# A minibinder on the helical face of a Nudix hydrolase

Our target was a Nudix hydrolase domain-containing protein from Candidatus Magasanikbacteria: MPLPPNAKKVFTGEIFDVYQWEQELYDGSTATFEMLKRPGTVDVIAEKNGEFVILHQDQPTKENFYSLPGGRQDPGETAEQAAKRELMEETGLISDNWELYKEWQPYNKVDWTISYFIAKNCAQTDAANHDAGEKIRVEWHDFDGFIERVLGERYCGHEFVEDVLRMKLEPKKLEAFKNKLLTT

We began with this 72-residue minibinder: MSKRERILREFRKRLKKLIEENKEENGGEPLPVEPVIELYRIVVRHYEDDDDDDFDFNKDLIDIILEVLAEN

The two are predicted to dock like this:
């Protein structure tokens, strides 16, 4: 959940900061409340010619997993700016057609927003640039293959998996999602 | 029986119980999706930090959901 405006940072970590504030309780007394804060993260549903990107990755701390293009927001970036940067860095793709799909705040005690974007009609500009510690392979799937991969083994992204599973169990919603991704 | 097998067996049992309770309470109306998603979420989130890094519960749980609901 978002931090209250009167919260103050009491600890700075590598990923998590700790904030505290004085909260008035229902009996009129006060107590110290606290929350964590971390940088927002972004993911991109990138489309080109009716196909969708899934990354197959190996990283130093985690091997052989699948995900959407995405990552952490840098200081000073909006979520959309981070999404455009991450898509370009990981795939070399750009798009002039961006839409915020959904946002999640997965934990009540953590100020962390996960923002999912749709990037339609992508164009390849440069070869993807992979850091020495990362191995990223770009897969292209039609819609059905994309859904199958998201619900498949070793996919990382709990919130989107649940979203897709919900749609898979309600076929009218899945068809609406397909139409949303494939129409201009 | 392995930890993985026990978890999957219990999940299947709980899912079938949701189906039976829905039949008793709602007279043949389709099972609402959200209780199924909630059950999935509880299991995934409970075991996501488990030391068994070779087990991927997501696909196994999803396969069970699709199998059991197709049978009913």
């Amino acid at each position: 959940m978002p931090l209250p405006p009167n919260a103050k940072k009491v600890f700075t970590g590598e990923i998590f900061d700790v904030y505290q504030w004085e909260q008035e309780l229902y009996d009129g007394s006060t107590a110290t409340f606290e929350m964590l804060k971390r940088p927002g993260t972004v993911d991109v549903i990138a489309e080109k010619n009716g196909e969708f990107v899934i990354l197959h990755q190996d990283q130093p701390t985690k091997e052989n997993f699948y995900s959407l293009p995405g990552g952490r927001q840098d200081p000073g970036e909006t979520a959309e700016q981070a999404a455009k940067r991450e898509l370009m860095e990981e795939t070399g793709l750009i798009s002039d057609n961006w839409e915020l799909y959904k946002e999640w705040q997965p934990y009540n005690k953590v100020d962390w927003t996960i923002s999912y974007f749709i990037a339609k009609n992508c164009a390849q500009t440069d070869a993807a640039n992979h850091d020495a510690g990362e191995k990223i392979r770009v897969e292209w799937h039609d819609f059905d293959g994309f859904i199958e991969r998201v619900l498949g083994e070793r996919y990382c992204g709990h919130e989107f998996v649940e979203d897709v599973l919900r749609m898979k169990l309600e076929p009218k919603k899945l068809e609406a999602f397909k139409n949303k991704l494939l129409t201009t | 029986m392995s930890k993985r097998e026990r978890i999957l067996r219990e999940f299947r049992k709980r899912l079938k119980k949701l189906i039976e309770e829905n039949k008793e309470e709602n007279g043949g109306e389709p099972l609402p999706v959200e209780p199924v998603i909630e059950l999935y979420r509880i299991v995934v989130r409970h075991y996501e930090d488990d030391d068994d890094d070779d087990f991927d519960f997501n696909k196994d749980l999803i396969d069970i959901i699709l199998e059991v609901l197709a049978e009913n």

The site centred on a helical stretch of the target, where L165 and L169 offered hydrophobic surface among H158, E162, R166 and K168. Nearby lay the target's loops around P106 and R154, and its strand residues K62 and F65. The binder faced this site with helices 2 and 3.

Nothing here was measured: every structure and every effect on binding is a prediction. A script chose the swaps, and each mutant was compared with its parent, the best design up to that point.

## Helix 2 and the surface around E162

Let's start with R41Q, R45Q and K59N. In the parent, R41 formed a salt bridge with the target's E162, though it also sat near the positive R166. R45 paired with the target's E159, and K59, on helix 3, lay against its G152 and E153.

These swaps seemed to hurt predicted binding badly. Q41 still hydrogen-bonded to E162 and N59 found the backbone of the target's L151, but Q45 had no lasting contact. Neutral amides were probably poor substitutes for positive charges on this acidic surface.

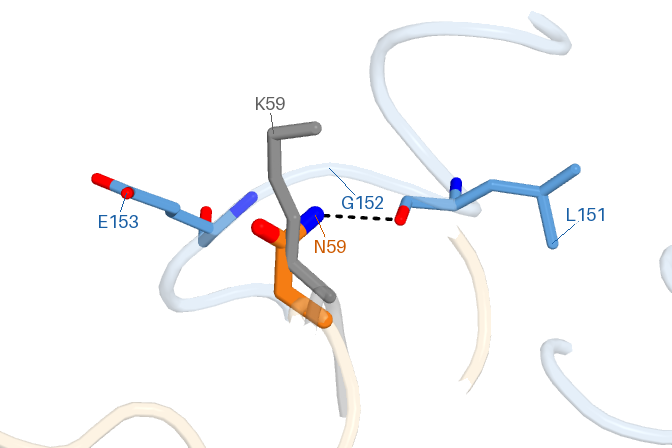
K59N beside the target's L151, G152 and E153, with the old side chain in gray, the new one in orange and target residues in blue. Dashes in these pictures mark polar contacts in a single prediction; the description keeps to bonds found in a majority of the models.

Next came I37Y, R41Y and D56Y. The binder's I37 nestled among the target's E162, L165 and R166, R41 paired with E162, and D56 touched the target's E153.

The computed result was far weaker binding. The mutant could not be placed reliably, so we had no new contacts to read. Bulky rings may have crowded the interface, and the salt bridge at 41 was no longer possible.

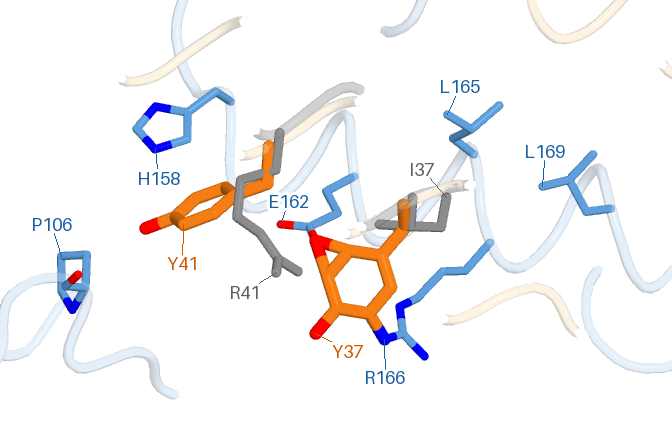
I37Y and R41Y with the target's P106, H158, E162, L165, R166 and L169.

Now consider Y40L, R41D and I62Y. The binder's Y40 covered the target's E162 and L165, next to R41's salt bridge, while its I62 met the target's L151 and L165.

With these swaps, the modelled complex seemed much more loosely bound, and its arrangement was uncertain. Aspartate at 41 would have faced E162 with a like charge. Shrinking one neighbour of L165 while enlarging another may also have spoiled the fit.

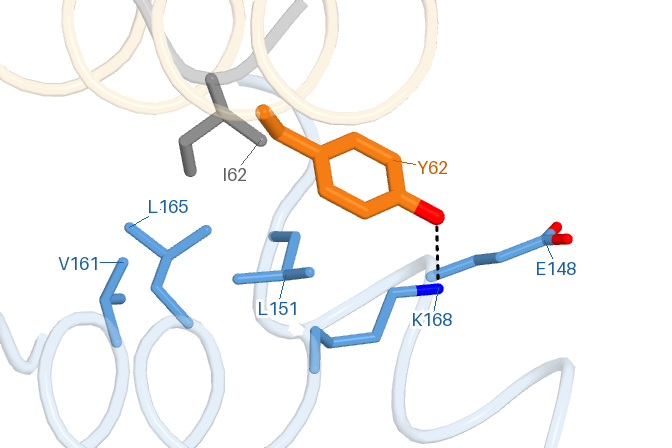
I62Y with the target's E148, L151, V161, L165 and K168.

The following mutant carried I37D, R45A and E48N. I37 had sat against the target's E162, L165 and R166, R45 had paired with its E159, and E48 had hydrogen-bonded to its H158.

The effect on the binder's predicted hold? Much looser, with no trustworthy binding geometry. One plausible cause was the carboxylate at 37, which would be costly to bury beside a leucine and a glutamate.

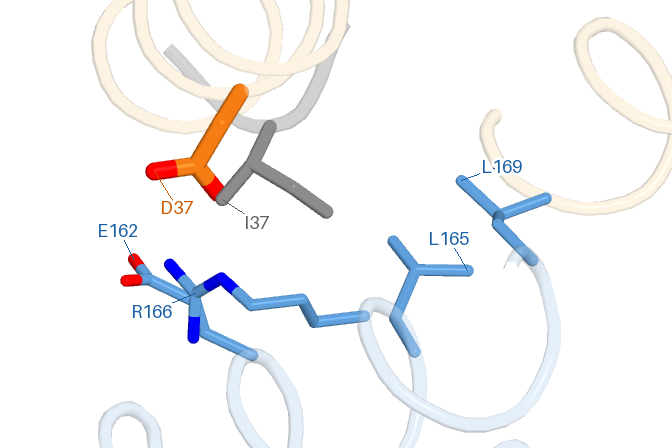
I37D, with the mutant laid onto the parent's pose, near the target's E162, L165, R166 and L169.

Then we had I37T, R41Y and R45K. These replaced the isoleucine beside the target's L165 and the arginines paired with its E162 and E159.

Put simply, this binder was predicted to stick far less tightly. Its position on the target was again unclear. Lysine preserved the charge at 45, so suspicion fell more on the smaller, more polar threonine and the missing charge at 41.

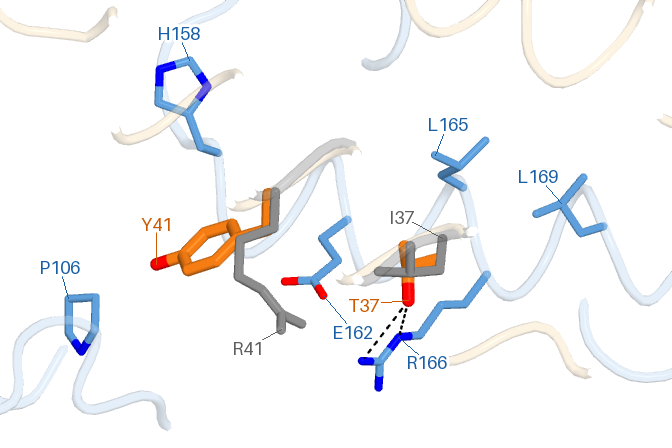
I37T and R41Y with the target's P106, H158, E162, L165, R166 and L169.

## Helix 3 and its neighbours

Take R41S, R45H and N58I. Alongside the same arginines, which bridged to the target's E162 and E159, this changed N58, which only grazed the target's Y155 and H158.

The combination seemed very harmful to predicted binding. S41 hydrogen-bonded to E162, and H45 found no stable partner. I58 settled against H158, and the binder's F55 reached the target's K62 and R154, but that extra packing apparently could not repay the lost salt bridges.

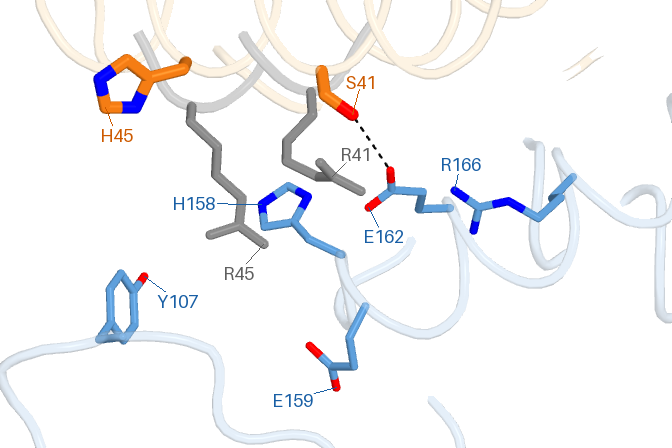
R41S and R45H with the target's Y107, H158, E159, E162 and R166.

Another mutant combined I37E, N58Q and L66Y. In the parent, I37 lay among the target's E162, L165 and R166, N58 skimmed its Y155 and H158, and L66 leaned on its K168.

The calculation gave much weaker binding, without a dependable model of the complex. Glutamate at 37 might in principle have paired with R166, but it would also have brought negative charge against E162 and L165. That was a likely liability, though the other swaps could have contributed.

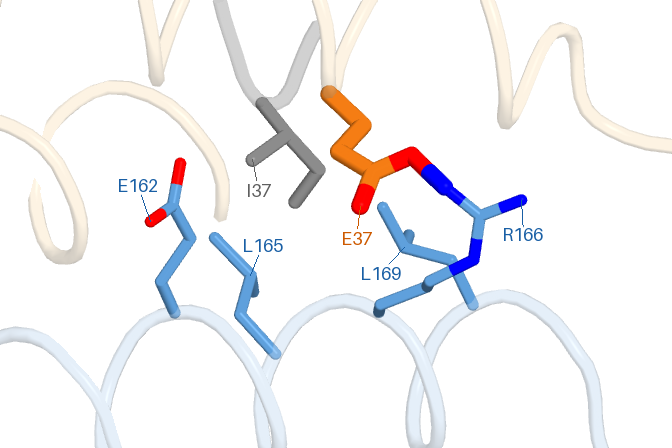
I37E with the target's E162, L165, R166 and L169.

We turn to V36A, K59E and I65M. The binder's V36 brushed the target's L169, its I65 rested on that same leucine, and K59 lay along the target's G152 and E153.

Here the predicted complex seemed far more loosely bound. A36 made no regular contact, M65 lay on the target's L165 instead, and the binder's D56 lost touch with E153. E59 put a negative charge beside E153, making repulsion a reasonable explanation.

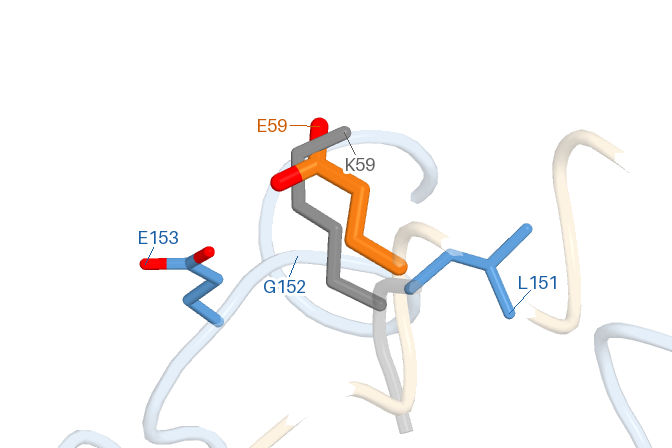
K59E beside the target's L151, G152 and E153.

Next were D52P, N58T and L66F. D52, in the binder's loop, had no consistent partner. N58 lightly touched the target's Y155 and H158, and L66 rested on its K168.

And the modelled hold on the target? Tighter, so this mutant became the parent. F66 spread across the target's L165, K168 and L169, although the binder's I65 let go of L169. P52 stayed clear of the target and T58 only brushed H158, while the binder's F55 settled against the target's K62, F65 and R154.

The ring at 66 plausibly covered more hydrophobic surface, and proline may have steadied the loop. The swaps arrived together, so we could not divide the credit.

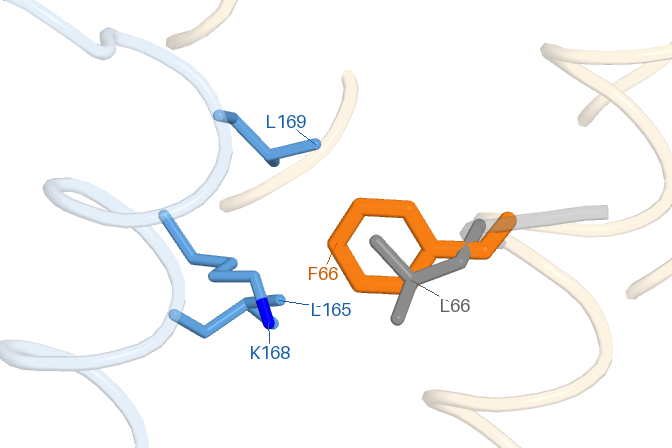
L66F with the target's L165, K168 and L169.

On that new parent came E34D, E48M and I62V. E34 bridged to the target's R166 but also approached its negative E170. E48 now only skimmed the target's Y107 and H158, and I62 touched its L151 and L165.

In plain terms, the binder was expected to stick more tightly, and these swaps were carried forward too. D34 kept the salt bridge without the close approach to E170, M48 lay against H158, and V62 retained L165. Elsewhere, the binder's Y40 hydrogen-bonded to the backbone of H158, R45 rested on the target's P106, and D53 paired with the target's K62. Less repulsion and a snugger fit may both have helped.

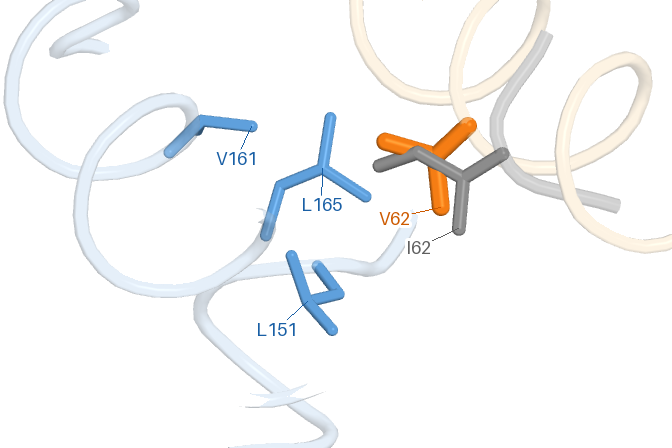
I62V with the target's L151, V161 and L165.

## The binder's loop and the flanks of the site

Now look at R41W, V44L and F55D. R41 still paired with the target's E162, and V44 touched its H158. F55 lay among the target's K62, F65, R154 and C156.

This set seemed to damage predicted binding severely. W41 touched E162 without a salt bridge, and L44 hardly reached H158. D55 paired with K62 and still touched R154, but gave up F65 and C156. The binder's Y40 lost its hold on H158 and E162, and R45 left P106. The new salt bridge probably could not replace both the old one and the aromatic packing.

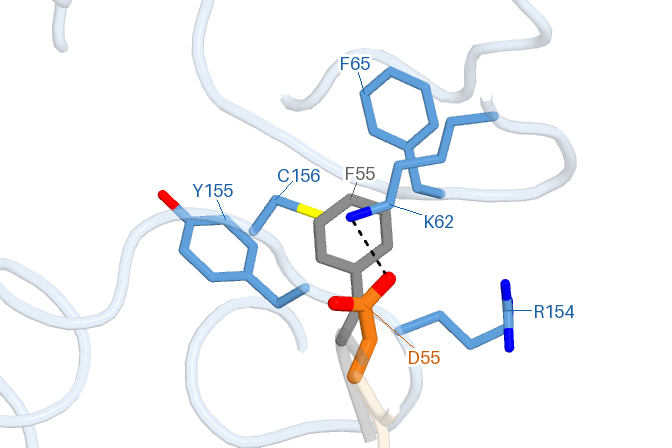
F55D with the target's K62, F65, R154, Y155 and C156.

The next swaps were V33L, R45E and D49F. V33 lay against the target's L169 and E170, R45 against its P106, and D49 just grazed its loop from Y107 to K109.

Computed binding was essentially unaltered, and the parent stayed. L33 kept the same partners, E45 merely brushed P106 and Y107, F49 met Y107, and the binder's D56 leaned on the target's R154. Even a charge reversal at 45 was accommodated, suggesting a forgiving edge in this parent, though gains and losses might have cancelled.

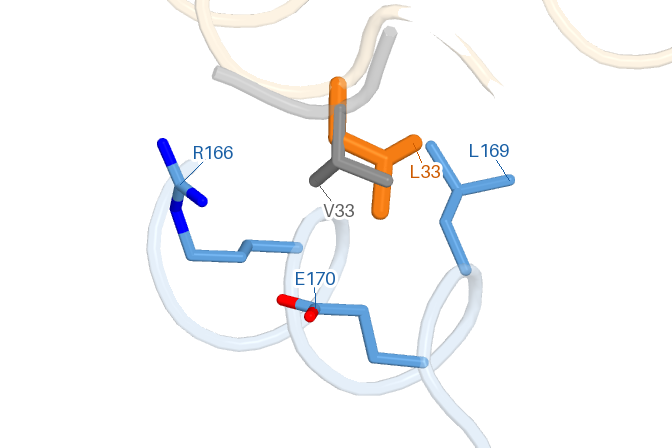
V33L with the target's R166, L169 and E170.

Then came R41Q, M48F and D49R. The old residues were paired with the target's E162, resting on its H158 and skimming its Y107 loop, respectively.

With these changes, the modelled complex seemed more loosely bound. Q41 hydrogen-bonded to E162, F48 stayed on H158, and R49 found no regular partner. The binder's D56 leaned on the target's R154, but Y40 and V44 lost their contacts with H158, and R45 left P106. Losing the charge at 41 probably mattered, and the larger ring at 48 may have displaced its neighbours.

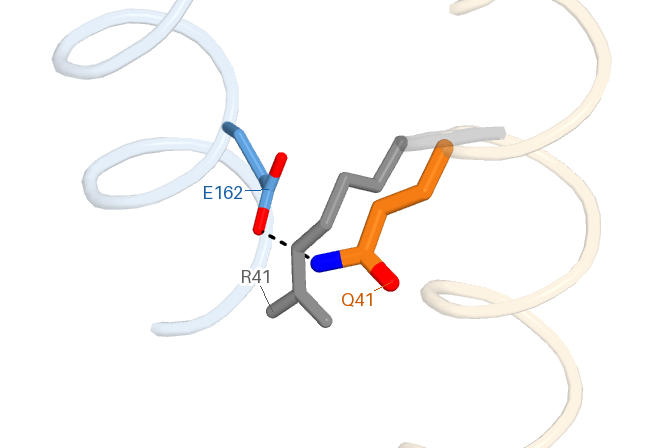
R41Q beside the target's E162.

Consider F55R, D56F and I65V. The binder's F55 occupied the patch formed by the target's K62, F65, R154 and C156. D56 held R154 through a salt bridge and a backbone hydrogen bond, and the binder's I65 touched the target's L165.

The predicted grip on the target came out looser. R55 had no settled contact, while F56 took over much of the old patch and V65 touched the target's L165 and L169. The binder's D53 lost its salt bridge, and both Y40's hydrogen bond and T58's packing at H158 disappeared. Moving the ring along by one residue apparently did not make up for the lost polar links.

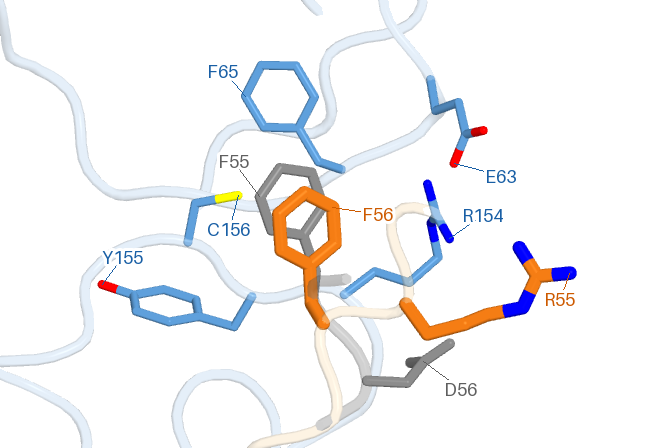
F55R and D56F, with the old binder laid onto the new pose, near the target's E63, F65, R154, Y155 and C156.

## The middle of helix 2 and the target's E162 and R154

Here the swaps were I37Y, Y40L and R41N. All of the old residues touched the target's E162. I37 also met its L165 and R166, and Y40 covered L165 and hydrogen-bonded to the backbone of its H158.

Simply put, we would expect this binder to stick much less tightly. Y37 no longer reached L165, L40 kept only L165, and N41 offered E162 a hydrogen bond. The binder's D56 lost its salt bridge to the target's R154, and its I65 left L165. Poorer coverage of that leucine and weaker polar pairing were the likely costs.

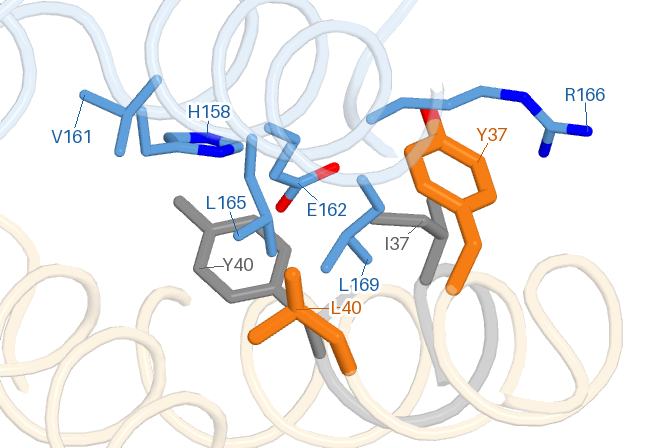
I37Y and Y40L with the target's H158, V161, E162, L165, R166 and L169.

Now take R41M, P52N and D56E. R41 bridged to the target's E162, P52 brushed its Y107, and D56 bonded to both the side chain and backbone of its R154.

The computation pointed to far weaker binding. M41 touched E162 without a complementary charge, N52 had no steady partner, and E56 only grazed the target's E153 and R154. The binder's I37 gained the target's L169, but Y40 lost H158 and E162, R45 left P106, and the binder's D60 came near the like-charged E153. Charge at 41 and side-chain length at 56 may both have mattered.

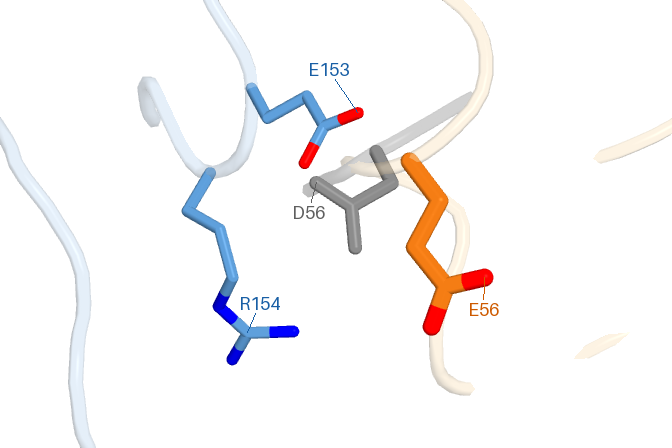
D56E beside the target's E153 and R154.

## What this target wants

The best design carried E34D, E48M, D52P, N58T, I62V and L66F. It was predicted to bind far better than the start, with a confidently modelled interface: MSKRERILREFRKRLKKLIEENKEENGGEPLPVDPVIELYRIVVRHYMDDDPDDFDFTKDLVDIIFEVLAEN

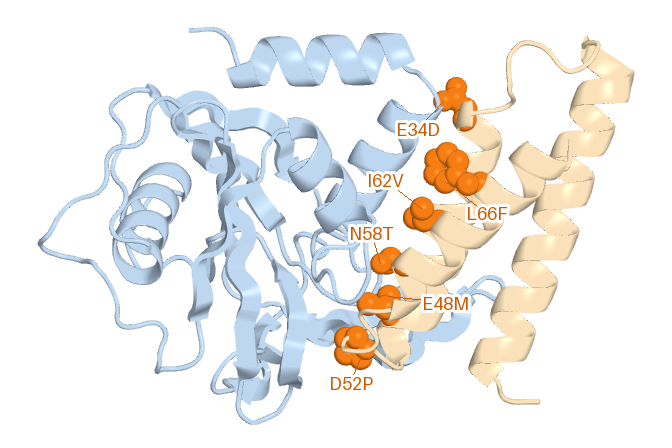
The whole final complex, with the target in pale blue, the binder in pale orange and the side chains that differ from the start as orange spheres.

So what did the predictions favor? They favored hydrophobic cover for the target's L165 from the binder's I37, Y40, V62, I65 and F66, with F66 and V33 extending it over L169. Near the target's H158, they favored the backbone hydrogen bond from Y40 and packing from V44, M48 and T58. In the binder's loop, they favored an aromatic ring at 55 against the target's F65 and C156.

Around that packing, they favored matched charges: the binder's R41 with the target's E162, and short aspartates at binder positions 34, 53 and 56 with the target's R166, K62 and R154. Binder positions 33, 45 and 49 looked more permissive.

The predictions argued against acidic, polar or bulky replacements for I37, against an acid at 59 beside the target's E153, and against giving up R41. Every mutant that changed I37 or R41 fared worse. No swap was tested alone, however, so these preferences remain inferences from combinations.